# Designing a minibinder for a bacterial CMD domain protein

Target, a bacterial CMD domain protein: MTIFETTALQISGISETSKIGKIISKRSEIFKMSQKAENSVIFPRVCGAFPHELRAWIACYISKKANHIKLANKFLKNANKNATWTNPNCNTKIDLKILISFVDKVSNNTKDVEAKDITILQKAGLADEDIVRLCQLIAFVSFQIRVITGLELVNRGKNE

Starting minibinder: MDEFDEEEFFKYLKKAAEEFKEQIEFFHSFAKKIKKNVKSEKKSEIGKNYKIFKKLAEKIMKD

This is the structural model for those sequences.
Amino acid sequence: MTIFETTALQISGISETSKIGKIISKRSEIFKMSQKAENSVIFPRVCGAFPHELRAWIACYISKKANHIKLANKFLKNANKNATWTNPNCNTKIDLKILISFVDKVSNNTKDVEAKDITILQKAGLADEDIVRLCQLIAFVSFQIRVITGLELVNRGKNE
Amino acid sequence: MDEFDEEEFFKYLKKAAEEFKEQIEFFHSFAKKIKKNVKSEKKSEIGKNYKIFKKLAEKIMKD
């Protein structure tokens, strides 16, 4: 798989043969590692409370709130906000409003996350491990949006 | 049309990686606190993801 098949370079529209694509190829390892990180949070083998379709929906939501519609649409293809998952640990389906409130807080105001925010998720039935899984997903998607936005700005500047 | 400024782009990317690292370190500290009260798994998916994210951020931040 070339780096130009990764989400970051596909969504930003950077071709392998372009000037920008050649410069980016000098640092190709970071884009390969970024794709591995994406796959680990969207398509893990161990889902916990968040099946793949719900993870994609959360990623789509974060992208929409950041006004990155192309990335949101990419995640939307695999998204289902009503996906349910039963596993041996049998986590209760979390109220979507509670989930969205936490996602918004982490995405916009990470430093303001407090113990009470964690307690709310725990009382809603989310296991501690699943709270960490959710935080890892949010952190990565927020980072990916910043990367893609930067790539789009440099790529768009040559063809306007 | 302005020329692509490679230095400014990778400086921007380094800042994004620094912010990502700060965020994952913040959540890693919560994970340690939480694990104090529950069984911990040293080779868990959560621990593996943390390593992936840390290596990625540090790779970007390196010249």

The structures and binding effects described here all come from computer predictions, so read them as plausible guesses rather than measurements.

## Step 1. What does K59M do in the binder's third helix?

It is predicted to be harmless, with no gain. Like the lysine, Met59 lies against the target's Glu29, Ile30 and Met33, suggesting that a long side chain can serve here without a charge. Only swaps that rank higher are kept, so the starting sequence remains the working design.

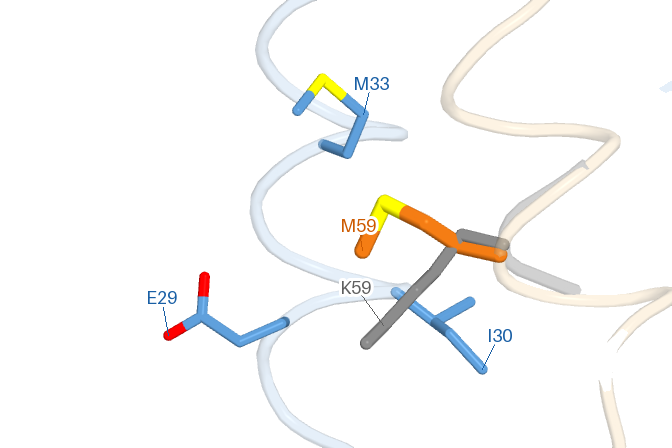
K59M beside the target's Glu29, Ile30 and Met33, with the old side chain gray, the new one orange and target residues blue. The close-ups each come from a single predicted structure, whose polar contacts are dashed; some don't hold up in repeat predictions, and the text doesn't count them.

## Step 2. How do F9M and A31V fare in the first helix?

The pair ranks about level with the working design and is set aside. Met9 keeps the old ring's contacts with the target's Leu151 and Val154, trading Gly150 for Ile24. Val31 meets the target's Val132, as alanine did. Both positions stay hydrophobic, which may be why little changes, even though the binder's Tyr12 loses its hydrogen bond to the target's Arg146 backbone.

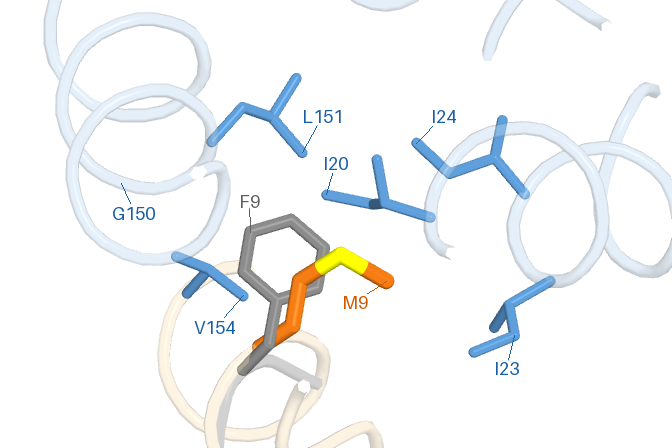
F9M with the target's Ile24, Gly150, Leu151 and Val154.

## Step 3. What follows from E45D and L56Q in the third helix?

Predicted affinity holds steady, and neither swap is kept. Asp45 preserves the salt bridge to the target's Arg133 while shifting from Pro44 to Val46. The polar Gln56 stays beside the target's Met33 and Ser34 but gives up leucine's contacts with Ile30 and Phe143. Either those are dispensable or the other swap offsets their loss.

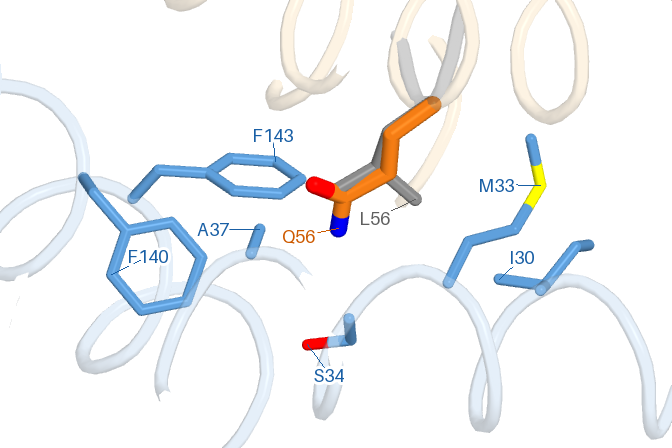
L56Q with the target's Ile30, Met33, Ser34 and Phe143.

## Step 4. What is the effect of F10V with I60Q?

The modelled interaction gets much weaker, and the pair is dropped. In the first helix, Phe10 rests against the target's Ile23 and Arg27, whereas the smaller valine only grazes Arg27. In the third, Ile60 covers the target's Ile30 and Phe143, but glutamine reaches only Ile30. The binder's Leu56 also leaves that isoleucine. Poorer coverage of this largely hydrophobic surface is the likely cause, though the blame cannot be divided between the swaps.

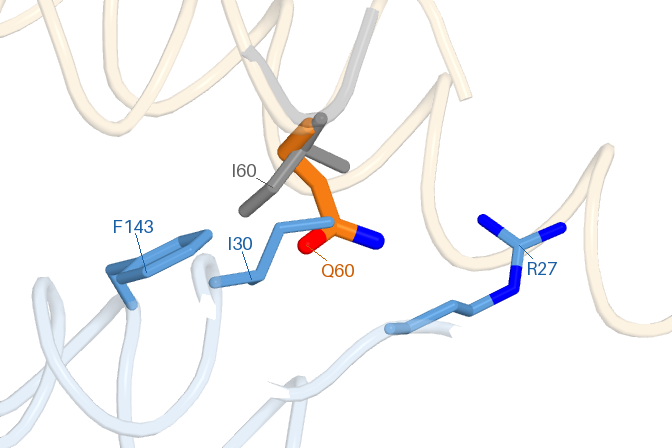
I60Q with the target's Arg27, Ile30 and Phe143.

## Step 5. How does the design respond to F30Y and N49F?

These swaps are expected to hurt and are not kept. In the first helix, Tyr30 retains the target's Ile118 but loses Val113. In the third, Phe49 gives up asparagine's hydrogen bonds to the target's Ser40 and Gln136. Its ring lies against them and against Ala37, Val41 and Phe140, while the binder's Phe53 loses most of its partners. The new ring may simply displace its neighbor at the price of hydrogen bonds, but the tyrosine could also contribute.

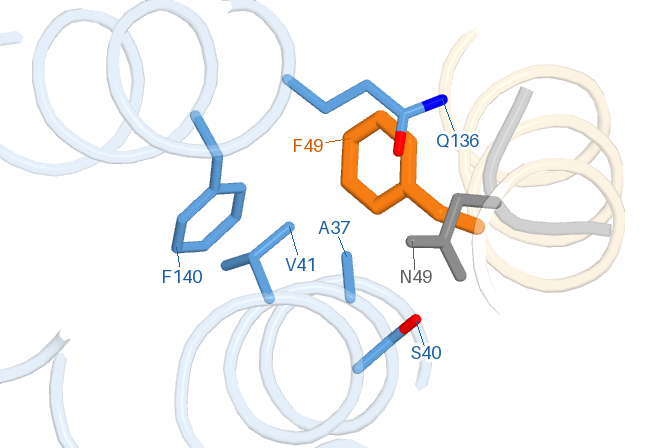
N49F with the target's Ala37, Ser40, Val41, Gln136 and Phe140.

## Step 6. What happens with F53K in the third helix?

The rank hardly moves, so Phe53 stays. Lysine still reaches the target's Val41 and Gln136 but loses Ala37 and Phe140, and the binder's Ile46 and Asn49 each lose a hydrogen bond. Lysine's carbon chain may partly stand in for the ring, though the contacts do not really explain such tolerance.

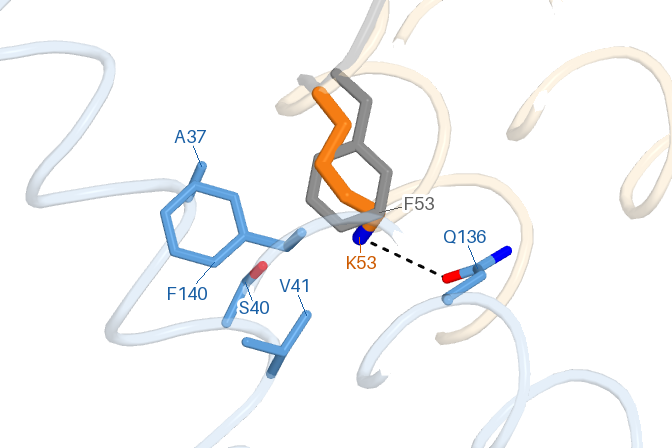
F53K with the target's Ala37, Val41, Gln136 and Phe140.

## Step 7. Where do E6N and F20Q leave the design?

Predicted affinity decreases sharply, and both first-helix swaps are discarded. Asn6 touches the target's Ile23 just as glutamate did. Phe20 nestles against the target's Ala139, Phe140 and Phe143, of which Gln20 keeps only Phe143. A polar amide suits this aromatic patch poorly, making F20Q the likelier cause, although it is never tested alone.

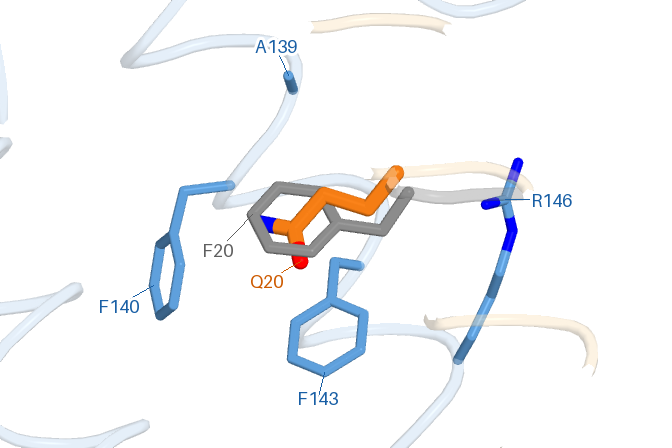
F20Q with the target's Ala139, Phe140, Phe143 and Arg146.

## Step 8. What does A17I do in the first helix?

It is predicted to be neutral and is left behind. Ala17 only brushes the target's Phe143, while isoleucine settles against the ring. There seems to be room for the larger hydrophobic side chain, but the added contact brings no clear reward.

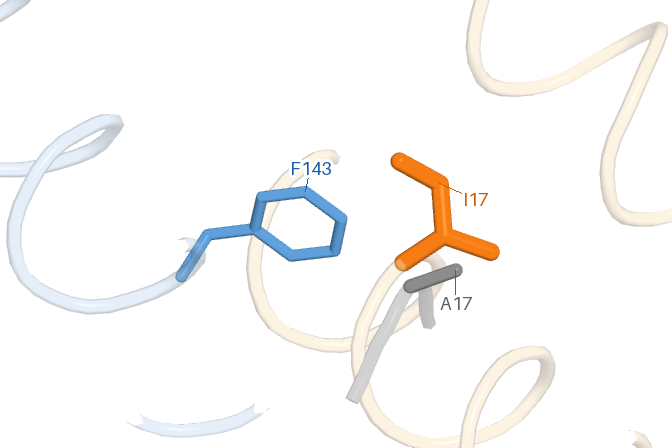
A17I with the target's Phe143.

## Step 9. What does A16V do, one position earlier?

It is expected to help, and Val16 joins the working design. Valine meets the same target residues as alanine, Phe143 and Arg146. Its extra methyl groups may fit more snugly against the ring and the arginine's carbon chain. The binder's Phe4 also gains contact with the target's Leu153, so a subtle shift in fit may contribute.

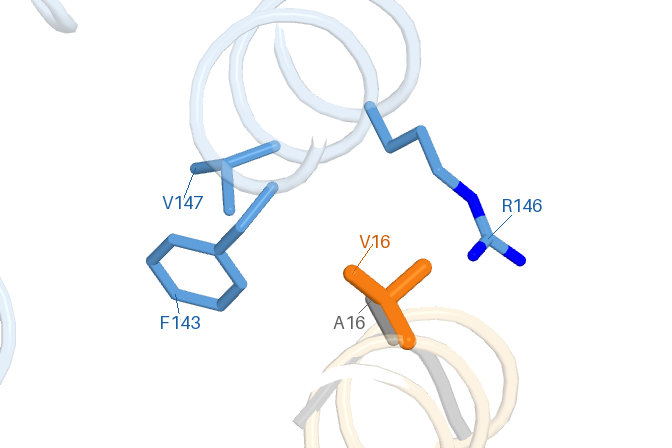
A16V with the target's Phe143, Arg146 and Val147.

## Step 10. How do E3N and F4M fare in the N-terminal loop?

The modelled interaction is about as strong as before, and the working design stands. Asn3 removes a negative charge near the target's Glu160 and touches Arg156 and Gly157. Met4 keeps the target's Leu153 and Val154, loses Gly150 and forms a backbone hydrogen bond with Leu153. Perhaps this end of the binder is too mobile for such changes to count.

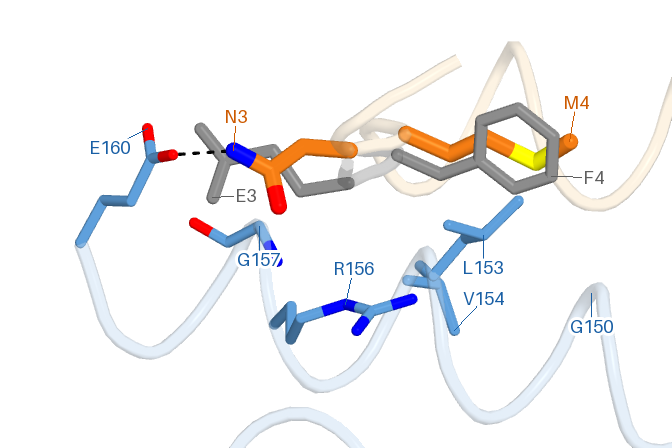
F4M and E3N with the target's Leu153, Val154, Arg156, Gly157 and Glu160.

## Step 11. What comes of I52L in the third helix?

Predicted affinity is essentially unchanged, so Ile52 remains. Leucine keeps the contacts with the target's Lys36 and Ala37 and adds Met33. This spot apparently accepts either branching pattern.

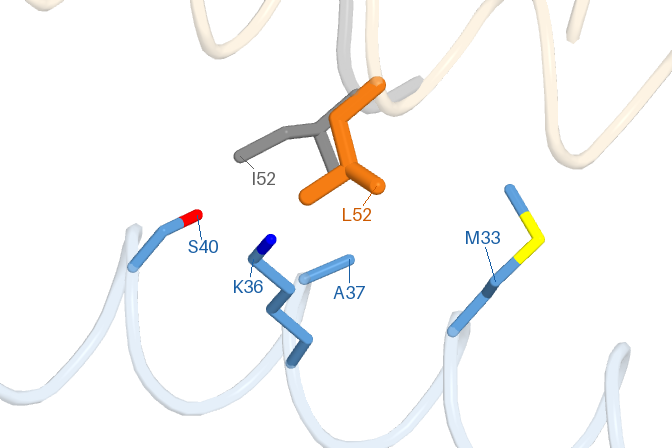
I52L with the target's Met33, Lys36 and Ala37.

## Step 12. What is the effect of D2S near the N-terminus?

The design ranks much the same, and the swap is not adopted. Asp2 only skims the target's Leu153 and Arg156, and serine makes no lasting contact. There was probably little to lose.

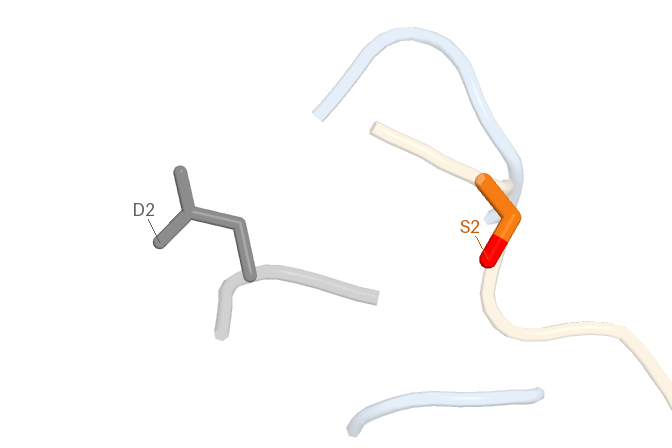
D2S, with the old binder laid onto the new pose and no target residue near enough to draw.

## Step 13. What happens with F4N and I46S?

Together they are predicted to be harmless but no better, so neither stays. In the loop, Asn4 abandons the target's Gly150, Leu153 and Val154. In the third helix, Ser46 loses isoleucine's contact with the target's Arg133 but keeps Val132 and the backbone hydrogen bond to Gln136. It also forms hydrogen bonds with the target's Glu129, which may compensate for the lost hydrophobic contact.

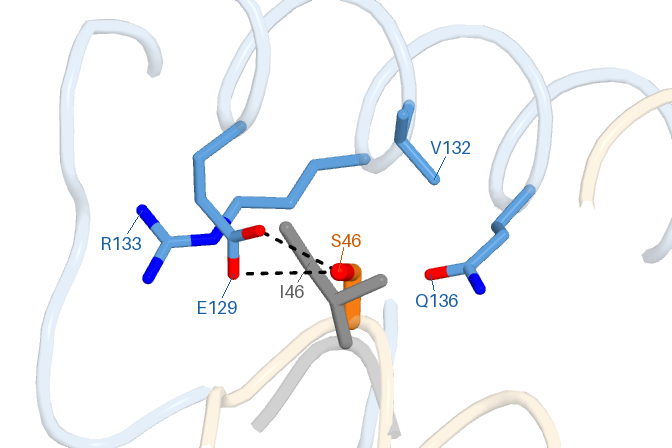
I46S with the target's Glu129, Val132, Arg133 and Gln136.

## Step 14. How does the design respond to F27D and E45D?

Its rank is about the same, and the pair is set aside. In the first helix, Phe27 spans the target's Val106, Thr110, Cys135 and Ala139, while aspartate touches only Cys135. Glu45 now meets just the target's Pro44, whereas Asp45 touches Val46 and restores the salt bridge to Arg133. That gain might mask a cost of losing the ring.

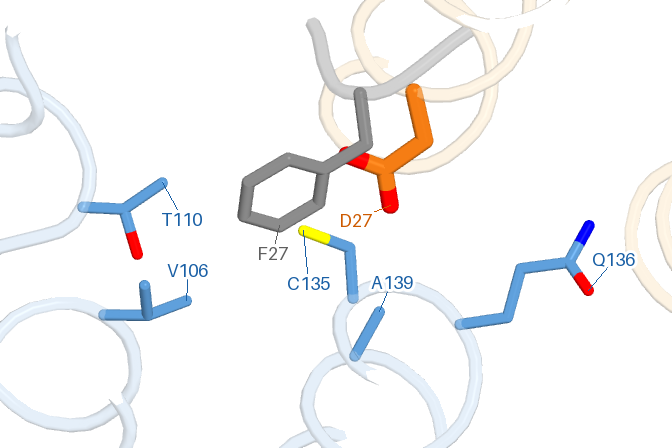
F27D with the target's Val106, Thr110, Cys135 and Ala139.

## Step 15. What follows from I46L and D63E?

No real change in affinity is predicted, and the working design is retained. Leu46 reproduces isoleucine's contacts with the target's Glu129, Val132, Arg133 and Gln136. At the binder's C-terminus, Glu63 replaces a backbone hydrogen bond to the target's Arg27 with a salt bridge. Both swaps preserve the side chain's character, which fits the outcome.

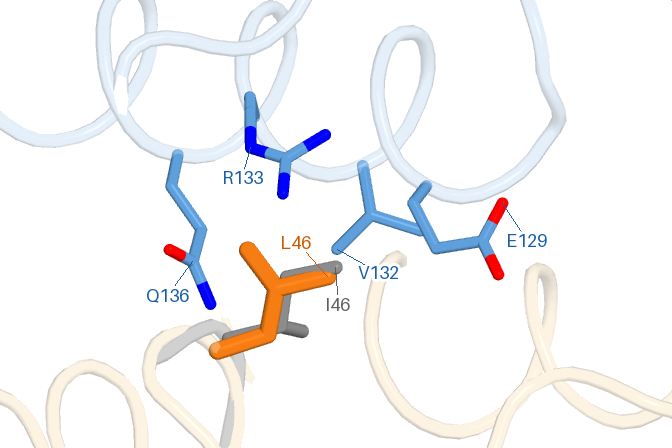
I46L with the target's Glu129, Val132, Arg133 and Gln136.

## Step 16. What do K55H and K59R do in the third helix?

The pair ranks no higher or lower to speak of and is not kept. His55, like lysine, scarcely reaches the target's Met33. Arg59 keeps Met33, loses the target's Ile30 and forms a salt bridge with Glu29. Since methionine performs similarly at position 59, charge pairing there seems optional.

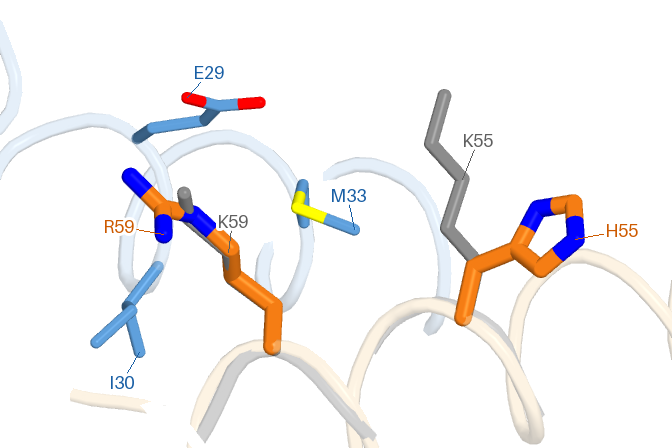
K59R and K55H with the target's Glu29, Ile30 and Met33.

## Step 17. What comes of K35F in the loop after the first helix?

The modelled interaction neither strengthens nor weakens appreciably, so the swap is not adopted. Lys35 lies against the target's Glu129, while the ring reaches Ile118, Asp128, Ile131 and Val132. This mostly hydrophobic patch looks well suited to phenylalanine, and the contacts do not explain the lack of gain.

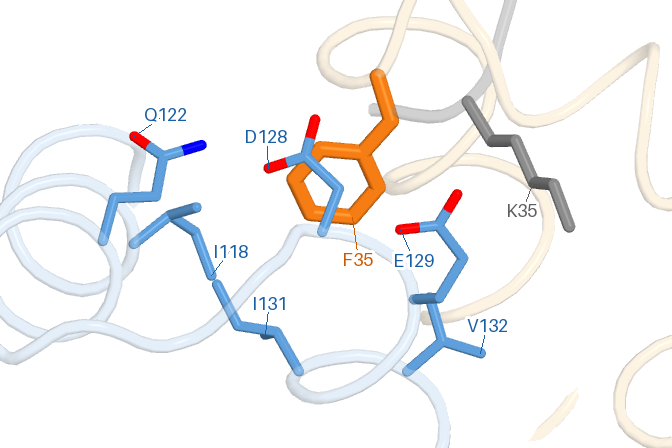
K35F with the target's Ile118, Asp128, Glu129, Ile131 and Val132.

## Step 18. What happens when K35F is paired with E45D?

Predicted affinity increases, and both swaps enter the working design. Asp45 again trades the target's Pro44 for Val46 and a salt bridge with Arg133. Phe35 leaves the target's Glu129 and this time finds no stable partner, while the binder's Phe30 covers Ile118, Asp128, Ile131 and Val132. The salt bridge is a plausible contributor, but E45D is never tested alone and gives no gain in its other pairings, so the credit belongs to the combination.

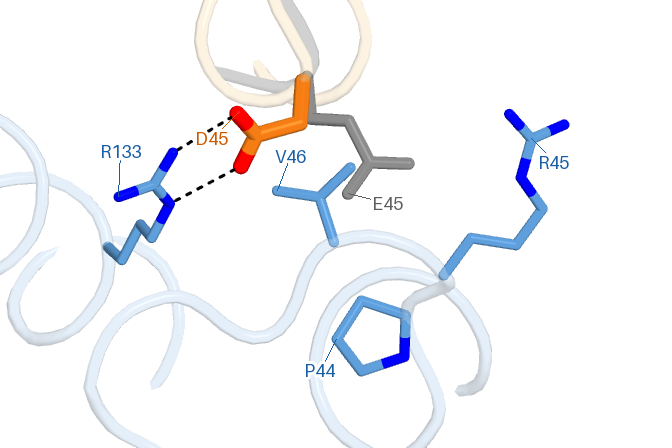
E45D with the target's Pro44, Val46 and Arg133.

## The resulting design

The best design overall carries A16V, K35F and E45D. It ranks higher than the start, and its interface is predicted with confidence.

Final sequence: MDEFDEEEFFKYLKKVAEEFKEQIEFFHSFAKKIFKNVKSEKKSDIGKNYKIFKKLAEKIMKD

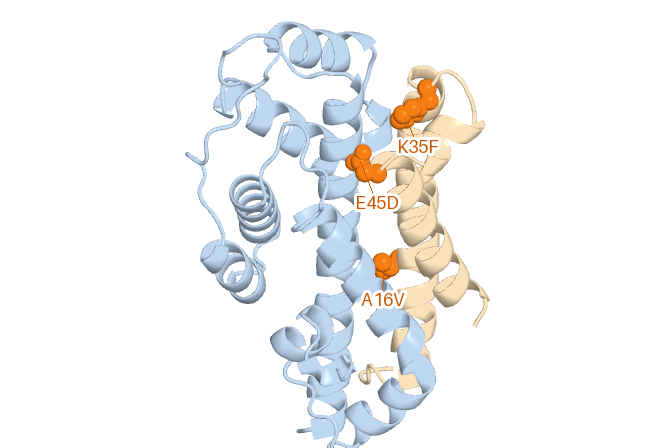
The whole final complex, with the target pale blue, the binder pale orange and side chains that differ from the start as orange spheres.

## What this target wants from a binder

The predictions favor hydrophobic side chains from the binder's first and third helices around the target's Phe143 and the neighboring Ile23, Ile30 and Phe140. Keep the binder's Phe10, Phe20 and Ile60, since the largest predicted losses come from pairs that shrink these residues or make them polar. At binder position 16, valine is favored over alanine.

Polar partners border this surface. The predictions favor Asp45 facing the target's Arg133, in combination with Phe35. They also favor keeping the binder's Asn49, hydrogen-bonded to the target's Ser40 and Gln136, along with Phe30. Avoid a ring at position 49 combined with tyrosine at 30.

Binder positions 2 to 4, 46, 52, 53 and 59 appear tolerant of the swaps tried. Extra contact alone, as with Ile17 or Leu52, need not raise predicted affinity, so the predictions favor preserving the hydrophobic core and refining the fit around it.